# Shaping a nanobody against ribosomal protein uL5

A phenylalanine on a helix, with a glutamate beside it, marks this site on archaeal large ribosomal subunit protein uL5. All structures and binding changes here are computed, not measured.

Target sequence: MYIDEDEKEQVFFTEEQKEEVFKKWNSNPMLKPKISKVTVNMAVGASGERLSNAMAILESITGQLPVQCNAKKTIREFGIRKNEPIAAKVTLRGEKASKFLQKAFDVMDHKLKYSSFDKLGNVSFGIKEHIELPETEYDPNLGIFGMDISITVERPGARIKRRHIYQSKIHKNHALDRLESIIYFNTKYNIKIVEKYVVQYY

Starting nanobody: QVQLQESGGGLVEAGGSLRLSCLGSGLPSPLVAEGWFRQAPGKEREFVASINLAGDRINYADSVKGRFTISRDNAKNTVYLQMSSLKPEDTAVYYCAGLDMDLNRVWGQGTQVTVSS

The predicted pose of the binder on its target:
């Protein structure tokens, strides 16, 4: 509160738009969105012990064994070598995804930027330090890591989006868009859209 | 998307010092490494220094080794370039750069450093 003065919650939909969306969902349950998966990525920047620590932390905060991500190419200026492990990733589904998201949204104070939502209704945001998560203790032997959180949001029948031969895109009546996703997260997860995050303290 | 903002550039006499800062304000994509590049008029952009996210892997171009020091403050999401013993040859636009997890480069807008003789 006292650290920033320029945060404003914005209303990105009217009550009429909300009612239209609810009417749409009530008339056809196959149009109501659901969370398909949550992907959590931790950048490490180098191999070795720091990668091992990131994987241990990621498993601890998500309850699922992560996989390591290797560099696809060499970039000598930054000391990156092809096939060097540089990040850890985990893909969460079902209850594990829901439990993790509740923690992550608490860190965000249930506030996201409009830009966190893409055209298809997927959501992405970051957490600077894993110790911001509730029930997470700092361990000086493991260190501190940031993470990128991506939420894939789909309607039932999302298989059409991936492989349907007649449509390289989801049919318009079935397409999830940014507005519906905003309304979904607002109503189900109490997410509010803000134009600016609070002026950063670094 | 990650945004990098440089500051600290300006005019300084030969032999002087400047400290450049690169503030990362990008969410949600953490960078695995960051660094500094510079471009003098009529020349190609060249590497100056880099530092990984952990702060334990640092590289310098030979032309600045011993005079420039790169460091980072992860709590402030800031990377610094301390420049000392500046020479007119160091005159350039200095760019902060980073690598995201897919190894795509992210660039700042640049800050002018001018070293007068």
């Amino acid at each position: 509160m006292y650290i920033d003065e320029d945060e404003k919650e914005q209303v990105f939909f009217t009550e009429e738009q909300k009612e239209e969306v609810f009417k749409k969902w009530n008339s056809n349950p196959m149009l109501k969105p659901k969370i398909s998966k949550v992907t959590v990525n931790m950048a490490v920047g180098a191999s070795g012990e720091r990668l091992s620590n990131a994987m241990a932390i990621l498993e601890s905060i998500t309850g699922q064994l992560p996989v390591q991500c290797n560099a696809k190419k060499t970039i000598r200026e930054f000391g990156i070598r092809k096939n060097e492990p540089i990040a850890a990733k985990v893909t969460l589904r079902g209850e594990k995804a829901s439990k993790f998201l509740q923690k992550a949204f608490d860190v965000m104070d249930h506030k996201l930027k409009y830009s966190s939502f893409d055209k298809l209704g997927n959501v992405s945001f970051g957490i600077k330090e894993h110790i911001e998560l509730p029930e997470t203790e700092y361990d000086p032997n493991l260190g501190i890591f940031g993470m990128d959180i991506s939420i894939t949001v789909e309607r039932p029948g999302a298989r059409i989006k991936r492989r349907h031969i007649y449509q390289s895109k989801i049919h318009k009546n079935h397409a999830l868009d940014r507005l519906e996703s905003i309304i979904y997260f607002n109503t189900k997860y109490n997410i509010k859209i803000v134009e600016k995050y609070v002026v950063q303290y670094y | 998307q990650v945004q990098l903002q440089e500051s600290g550039g300006g005019l300084v006499e030969a032999g002087g010092s400047l400290r450049l800062s690169c503030l990362g304000s990008g969410l949600p994509s953490p960078l695995v490494a960051e660094g500094w590049f510079r471009q003098a008029p009529g020349k190609e952009r060249e590497f100056v220094a880099s530092i990984n996210l952990a702060g334990d892997r640092i590289n310098y171009a030979d032309s600045v080794k011993g005079r420039f020091t790169i460091s980072r403050d992860n709590a402030k999401n800031t990377v610094y370039l301390q420049m000392s013993s500046l020479k007119p040859e160091d005159t350039a636009v200095y760019y902060c750069a980073g690598l995201d997890m897919d190894l795509n480069r992210v660039w700042g807008q640049g800050t002018q450093v001018t070293v007068s003789s």

Numbering is sequential along each chain, not by an antibody scheme. Initially, binder Ala33, Phe37, Ser50 and Leu99 surround that phenylalanine, target Phe78. Each trial makes replacements in the parent, the best design so far, within its binding loops (CDR1, CDR2 and CDR3).

## Ser29Leu, Leu53Lys and Met101Thr

Q: What do Ser29Leu, Leu53Lys and Met101Thr do to the predicted strength of the complex?

A: They strengthen it, and this variant becomes the parent. In CDR1, Leu29 makes a backbone hydrogen bond to target Asp148, where serine had no steady partner. In CDR2, Lys53 keeps target Val44 but loses Ala43, while binder Asn52 gains target Gly45 and binder Ala54 bonds backbone to backbone with target Val44. In CDR3, Thr101 trades methionine's packing against target Asn41, Ala43 and Ala87 for a hydrogen bond to Asn41 and contact with Cys69. No single replacement can be credited.

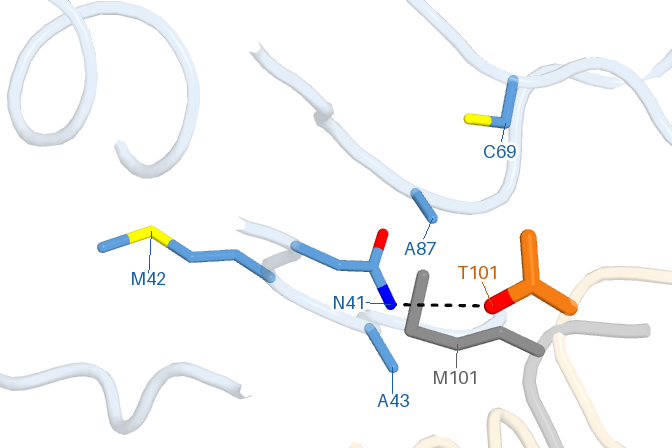
Met101Thr near target Asn41 and Cys69, with the old side chain gray, the new one orange and target residues blue. Dashes in these pictures mark polar contacts in a single prediction; the text counts only contacts that most of the models share.

## Leu29Phe, Val32Phe and Arg105Thr

Q: Are Leu29Phe, Val32Phe and Arg105Thr tolerated without loss of affinity?

A: No, predicted affinity falls sharply. Phe29 touches target Asp148 without the backbone bond. In CDR1, Phe32 adds target Ala87 to valine's contacts with Ala43, Gly45 and Ile86, possibly crowding that patch. In CDR3, neutral Thr105 forfeits arginine's salt bridge to target Glu77.

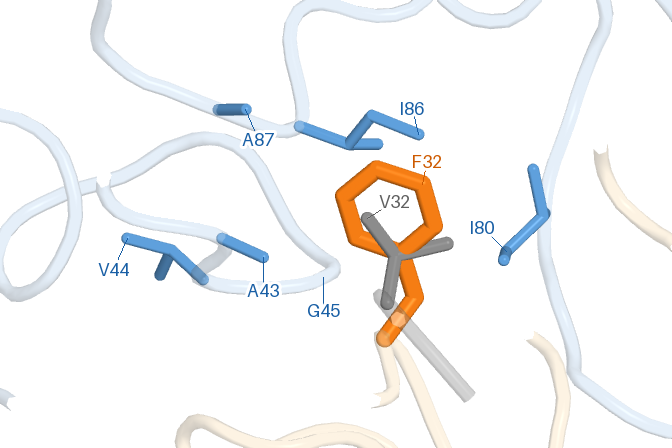
Val32Phe among target Ala43, Gly45, Ile86 and Ala87.

## Ala54Ser

Q: Does the Ala54Ser variant outperform the parent at binding?

A: No, they are predicted to perform alike, so the parent stays. This CDR2 residue loses its packing against target Arg50 but keeps the bond to target Val44, which uses only backbone atoms.

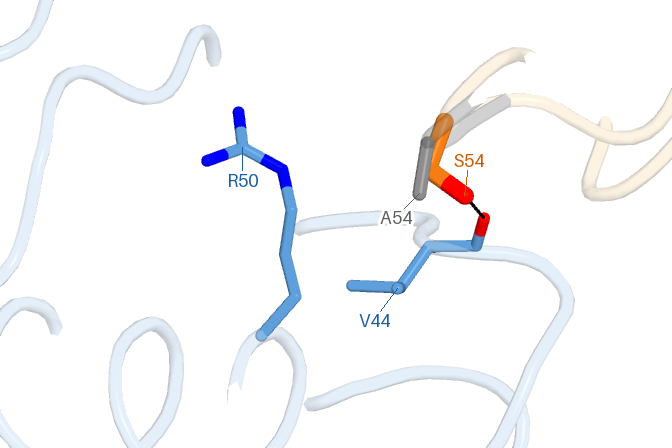
Ala54Ser beside target Val44 and Arg50.

## Asn59Phe and Leu103Phe

Q: What do Asn59Phe and Leu103Phe do to the strength of the complex?

A: They weaken it in the model. In CDR2, Phe59 rests against target Phe78 and Gly79, which asparagine only grazed. In CDR3, Phe103 keeps target Ala71, Ile75 and Ile80, loses Lys73 and adds Asn70, Lys72 and Ile86. Binder Thr101 loses its contacts, so the added bulk may displace its neighbours.

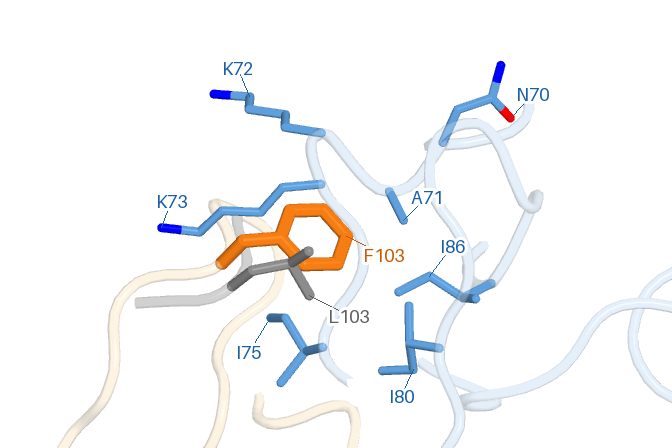
Leu103Phe near target Ala71, Ile75 and Ile80.

## Leu29Tyr, Asp56Glu and Leu103Ile

Q: Are Leu29Tyr, Asp56Glu and Leu103Ile tolerated without loss of affinity?

A: Yes, predicted affinity is about unchanged, and the parent stays. Tyr29 preserves the backbone bond to target Asp148, and Ile103, similar to leucine in size and chemistry, keeps the same partners. In CDR2, Glu56 gives up a faint contact with target Ala46, and binder Ala54 loses its backbone bond.

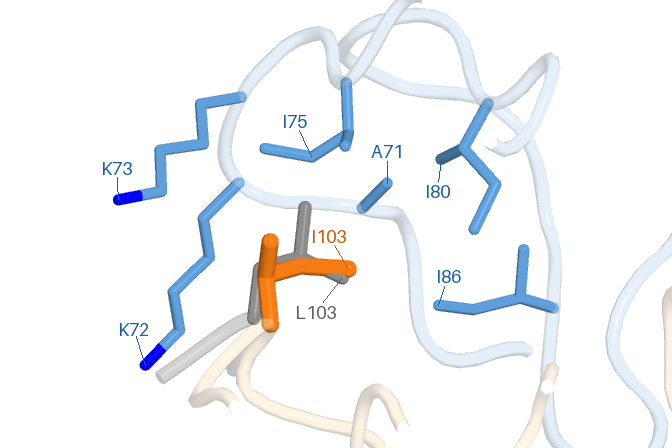
Leu103Ile near target Ala71, Lys73, Ile75 and Ile80.

## Asn59Arg and Leu103Trp

Q: Does the variant with Asn59Arg and Leu103Trp outperform the parent at binding?

A: No, it is predicted to underperform by far. Arg59 gains a hydrogen bond to the backbone of target Arg76. Trp103 reaches target Asn70, Lys72 and Ile86 but leaves Lys73, Ile75 and Ile80, and binder Phe37 parts from target Phe78. Tryptophan may be too large for leucine's niche.

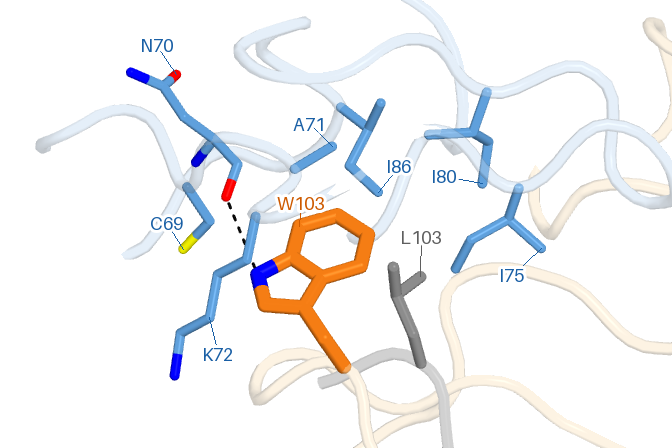
Leu103Trp near target Asn70, Lys72 and Ile86.

## Arg57His

Q: What does Arg57His do to the strength of the complex?

A: It weakens the modelled complex. This CDR2 arginine forms a salt bridge with target Glu84 and a hydrogen bond to the backbone of target Gly79. Histidine, shorter and mostly uncharged, merely brushes Gly79. A new bond from binder Asn59 to the target Glu77 backbone apparently cannot compensate.

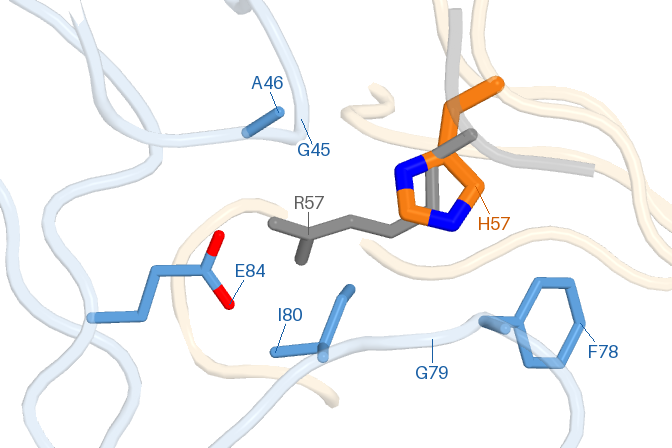
Arg57His beside target Gly79 and Glu84.

## Leu103Gly

Q: Is Leu103Gly tolerated without loss of affinity?

A: Yes, computed affinity is about the same, and the parent stays. Glycine gives up most of leucine's packing, only skimming target Lys73 and Ile75, and binder Thr101 loses its contacts. A new salt bridge from binder Asp102 to target Lys72 may offset these losses.

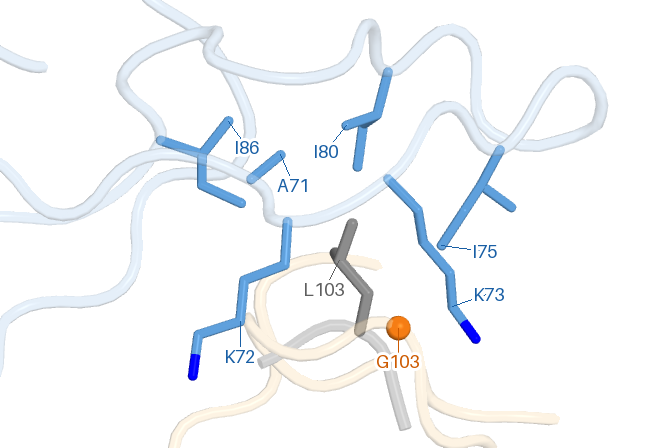
Leu103Gly near target Lys72, Lys73 and Ile75.

## Thr101Ile

Q: Does the Thr101Ile variant outperform the parent at binding?

A: No, their predicted binding is alike, so threonine stays. Isoleucine has no hydroxyl to bond with target Asn41 and instead lies against target Asn41, Cys69 and Ala87, seemingly an even trade.

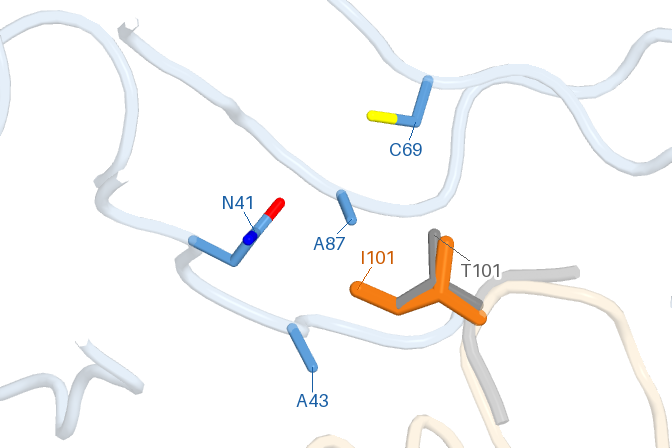
Thr101Ile near target Asn41, Cys69 and Ala87.

## Val32Tyr, Leu99Phe and Leu103Pro

Q: What do Val32Tyr, Leu99Phe and Leu103Pro do to the predicted strength of the complex?

A: They weaken it greatly. Tyr32 adds target Ala87, Phe99 in CDR3 keeps target Ile75 and Phe78, and Pro103 loses target Ala71 and Ile80. Binder Phe37 also leaves target Glu77. Crowding by the rings or proline's restricted backbone could be responsible.

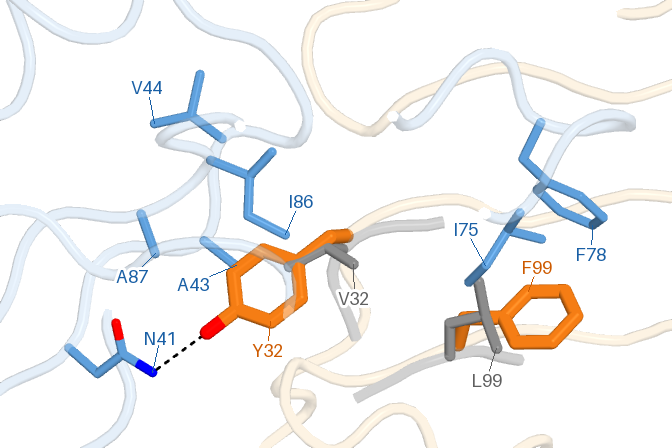
Val32Tyr and Leu99Phe near target Ala43, Ile75 and Phe78.

## Asn52Ile

Q: Is Asn52Ile tolerated without loss of affinity?

A: No, predicted affinity is lost. This CDR2 residue keeps target Gly45 and adds Ile80, but binder Lys53 leaves target Val44 and binder Thr101 loses its contacts. A branched, nonpolar side chain may disturb how the loop sits.

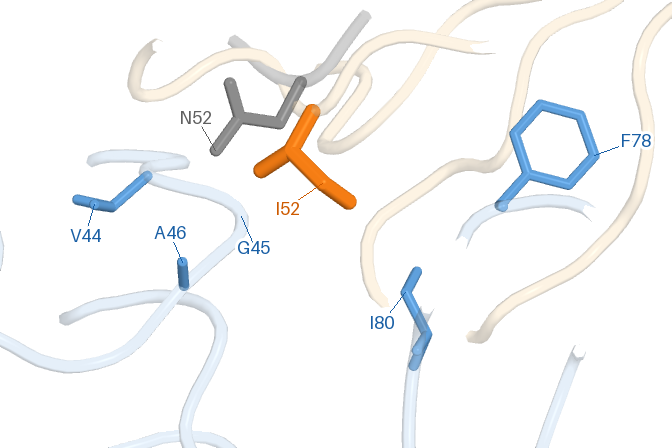
Asn52Ile near target Val44, Gly45 and Ile80.

## Gly55Thr and Arg105Lys

Q: Does the variant with Gly55Thr and Arg105Lys outperform the parent at binding?

A: No, it underperforms in the model. Thr55, replacing a flexible CDR2 glycine with no steady partner, only grazes target Gly45, Ala46 and Glu84. Lys105 remains positive yet loses the salt bridge to target Glu77. The nanobody shifts, gaining contacts around CDR1 while CDR2 loses hold of target Val44.

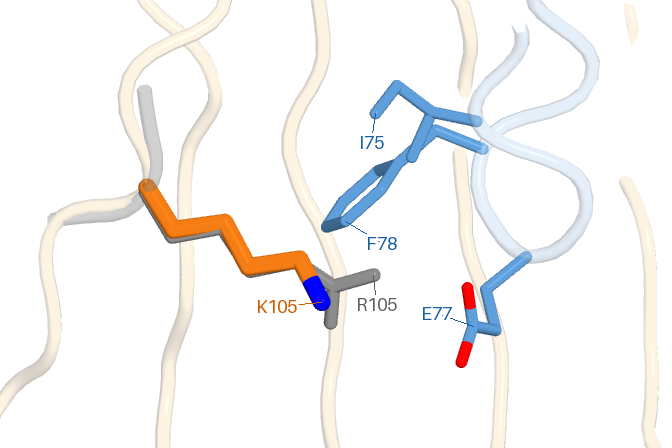
Arg105Lys near target Glu77 and Phe78, with the old binder laid onto the new pose.

## Asn52Leu

Q: What does Asn52Leu do to the strength of the complex?

A: It is predicted to weaken it. Leu52 meets target Ile80 instead of Gly45, binder Lys53 and Ala54 lose their links to target Val44, and binder Arg57 nears the like-charged target Arg81. As with isoleucine, reaching Ile80 seems to unseat the loop.

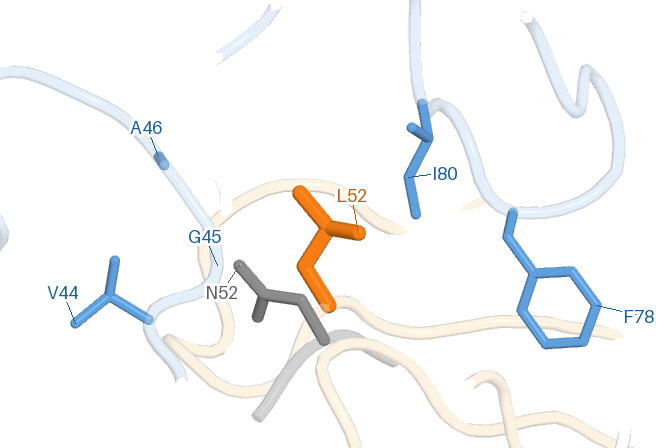
Asn52Leu near target Val44, Gly45 and Ile80.

## Val32Ser and Leu99Met

Q: Are Val32Ser and Leu99Met tolerated without loss of affinity?

A: No, predicted affinity drops steeply. In the parent, Val32 covers target Ala43, Gly45 and Ile86, and Leu99 covers target Ile75 and Phe78. Polar serine and flexible methionine may suit these nonpolar patches less well, but the variant cannot be placed reliably, so its contacts are unknown.

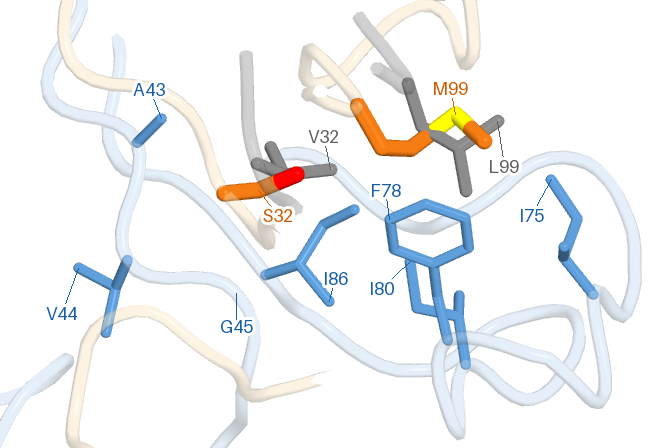
Val32Ser and Leu99Met with target Ala43, Ile75, Phe78 and Ile86.

## Gly35Phe, Asp56Gln and Asn59Gly

Q: Does the variant with Gly35Phe, Asp56Gln and Asn59Gly outperform the parent at binding?

A: No, it is predicted to fall far short. All three original residues touch the target lightly, with Gly35 of CDR1 next to target Phe78. A ring there might clash, but no trustworthy arrangement emerges to explain the result.

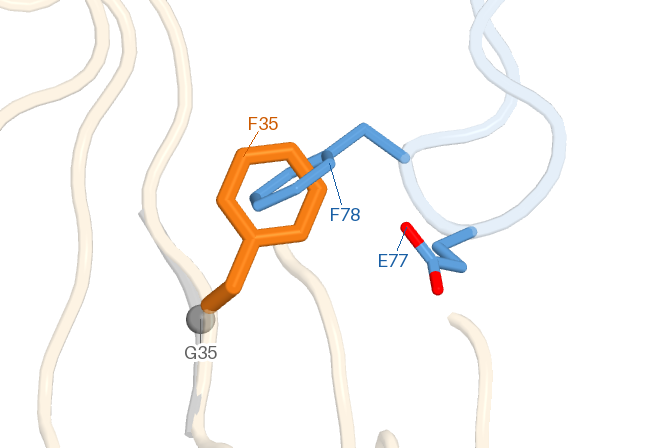
Gly35Phe near target Glu77 and Phe78, with the variant laid onto the parent's pose.

## Leu27Ile, Asn52Asp and Asn59Gln

Q: What do Leu27Ile, Asn52Asp and Asn59Gln do to the strength of the complex?

A: They weaken it in the model. In CDR1, Ile27 stays marginal near target Ser124. Gln59 gains hydrogen bonds to the backbone of target Arg76 and Glu77, but charged Asp52 loosens from target Gly45, and binder Lys53 and Ala54 lose their links to target Val44. Those losses may outweigh the new bonds.

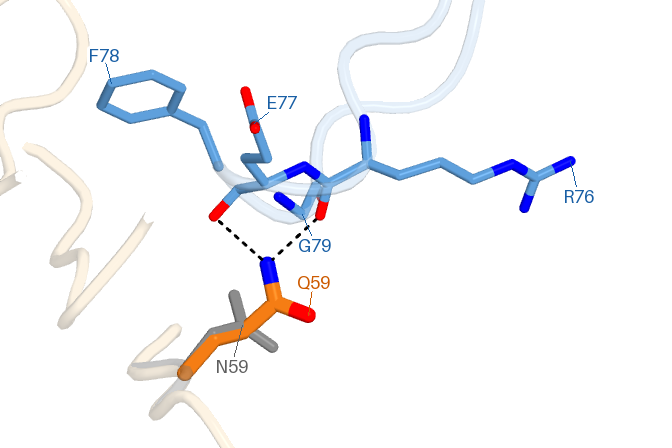
Asn59Gln near target Arg76 and Glu77, with the old binder laid onto the new pose.

## Asn52Ser and Asp56Ser

Q: Are Asn52Ser and Asp56Ser tolerated without loss of affinity?

A: Yes, predicted affinity even improves, and this variant becomes the parent. Ser52 keeps target Gly45, while Ser56 brushes target Arg50 as well as Ala46. Binder Ala54 now nestles against target Val44 and binder Asp102 pairs with target Lys72, though binder Thr101 loses its hydrogen bond. Small polar side chains may let CDR2 settle, but neither replacement is tested alone.

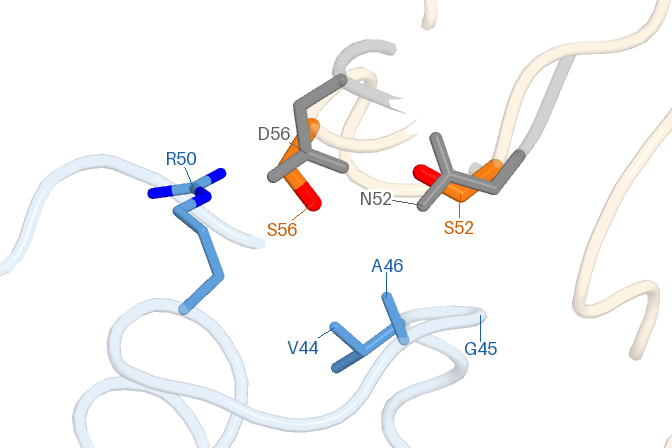
Asn52Ser and Asp56Ser near target Gly45, Ala46 and Arg50.

## Pro30Arg

Q: Does the Pro30Arg variant outperform the parent at binding?

A: Yes, it is predicted to outperform, and it is kept. This CDR1 proline scarcely reaches target Asn41 and Asp148. Long, positive arginine forms a salt bridge with Asp148 and a hydrogen bond to target Ser124. Binder Leu27 gains packing against target Ser124, and binder Leu29 against target Gly126 and Ile127. Together these apparently outweigh losing binder Pro28's contact with Asp148 and binder Asp102's salt bridge.

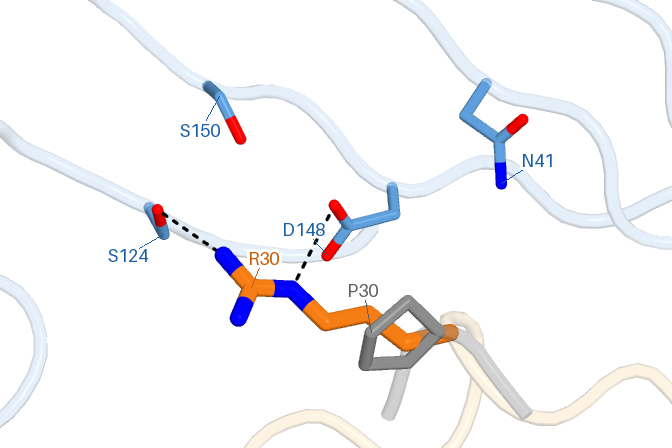
Pro30Arg near target Ser124 and Asp148.

## What this target wants from a binder

The best design carries Ser29Leu, Pro30Arg, Asn52Ser, Leu53Lys, Asp56Ser and Met101Thr. It is predicted to bind far better than the starting nanobody, through a confidently modelled interface.

Final sequence: QVQLQESGGGLVEAGGSLRLSCLGSGLPLRLVAEGWFRQAPGKEREFVASISKAGSRINYADSVKGRFTISRDNAKNTVYLQMSSLKPEDTAVYYCAGLDTDLNRVWGQGTQVTVSS

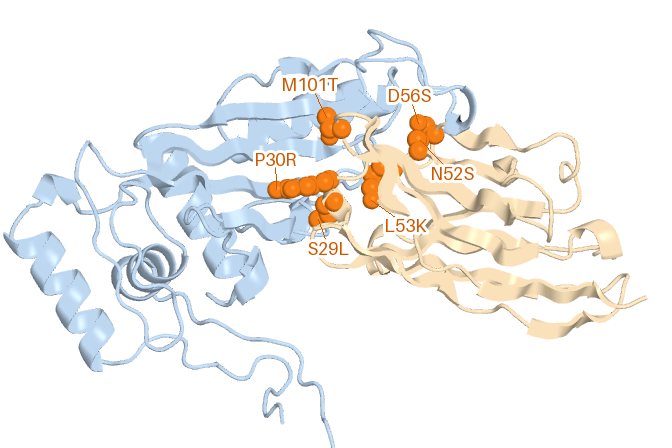
The whole final complex, with the target pale blue, the binder pale orange and side chains that differ from the start as orange spheres.

The predictions favor a nonpolar cradle for target Phe78, including binder Ala33, Phe37 and Leu99, with compact binder Val32 against target Ala43 and Ile86. They also favor arginines at binder positions 30, 57 and 105, paired with target Asp148, Glu84 and Glu77 respectively. Single replacements support the first two, while position 105 changes only in combinations.

In CDR2, the predictions favor backbone bonding to target Val44 and a small, neutral, polar residue at binder position 52, with serines at 52 and 56 doing best together. CDR3 is more permissive: position 101 accepts threonine or isoleucine, and 103 accepts leucine, isoleucine or glycine.

They argue against leucine or isoleucine at binder position 52 and histidine at 57. Aromatic rings at 32, 35, 99 or 103, and serine at 32, also merit caution, although each appears only alongside other replacements. Extra contact at one position often fails to help when neighbouring residues lose their hold.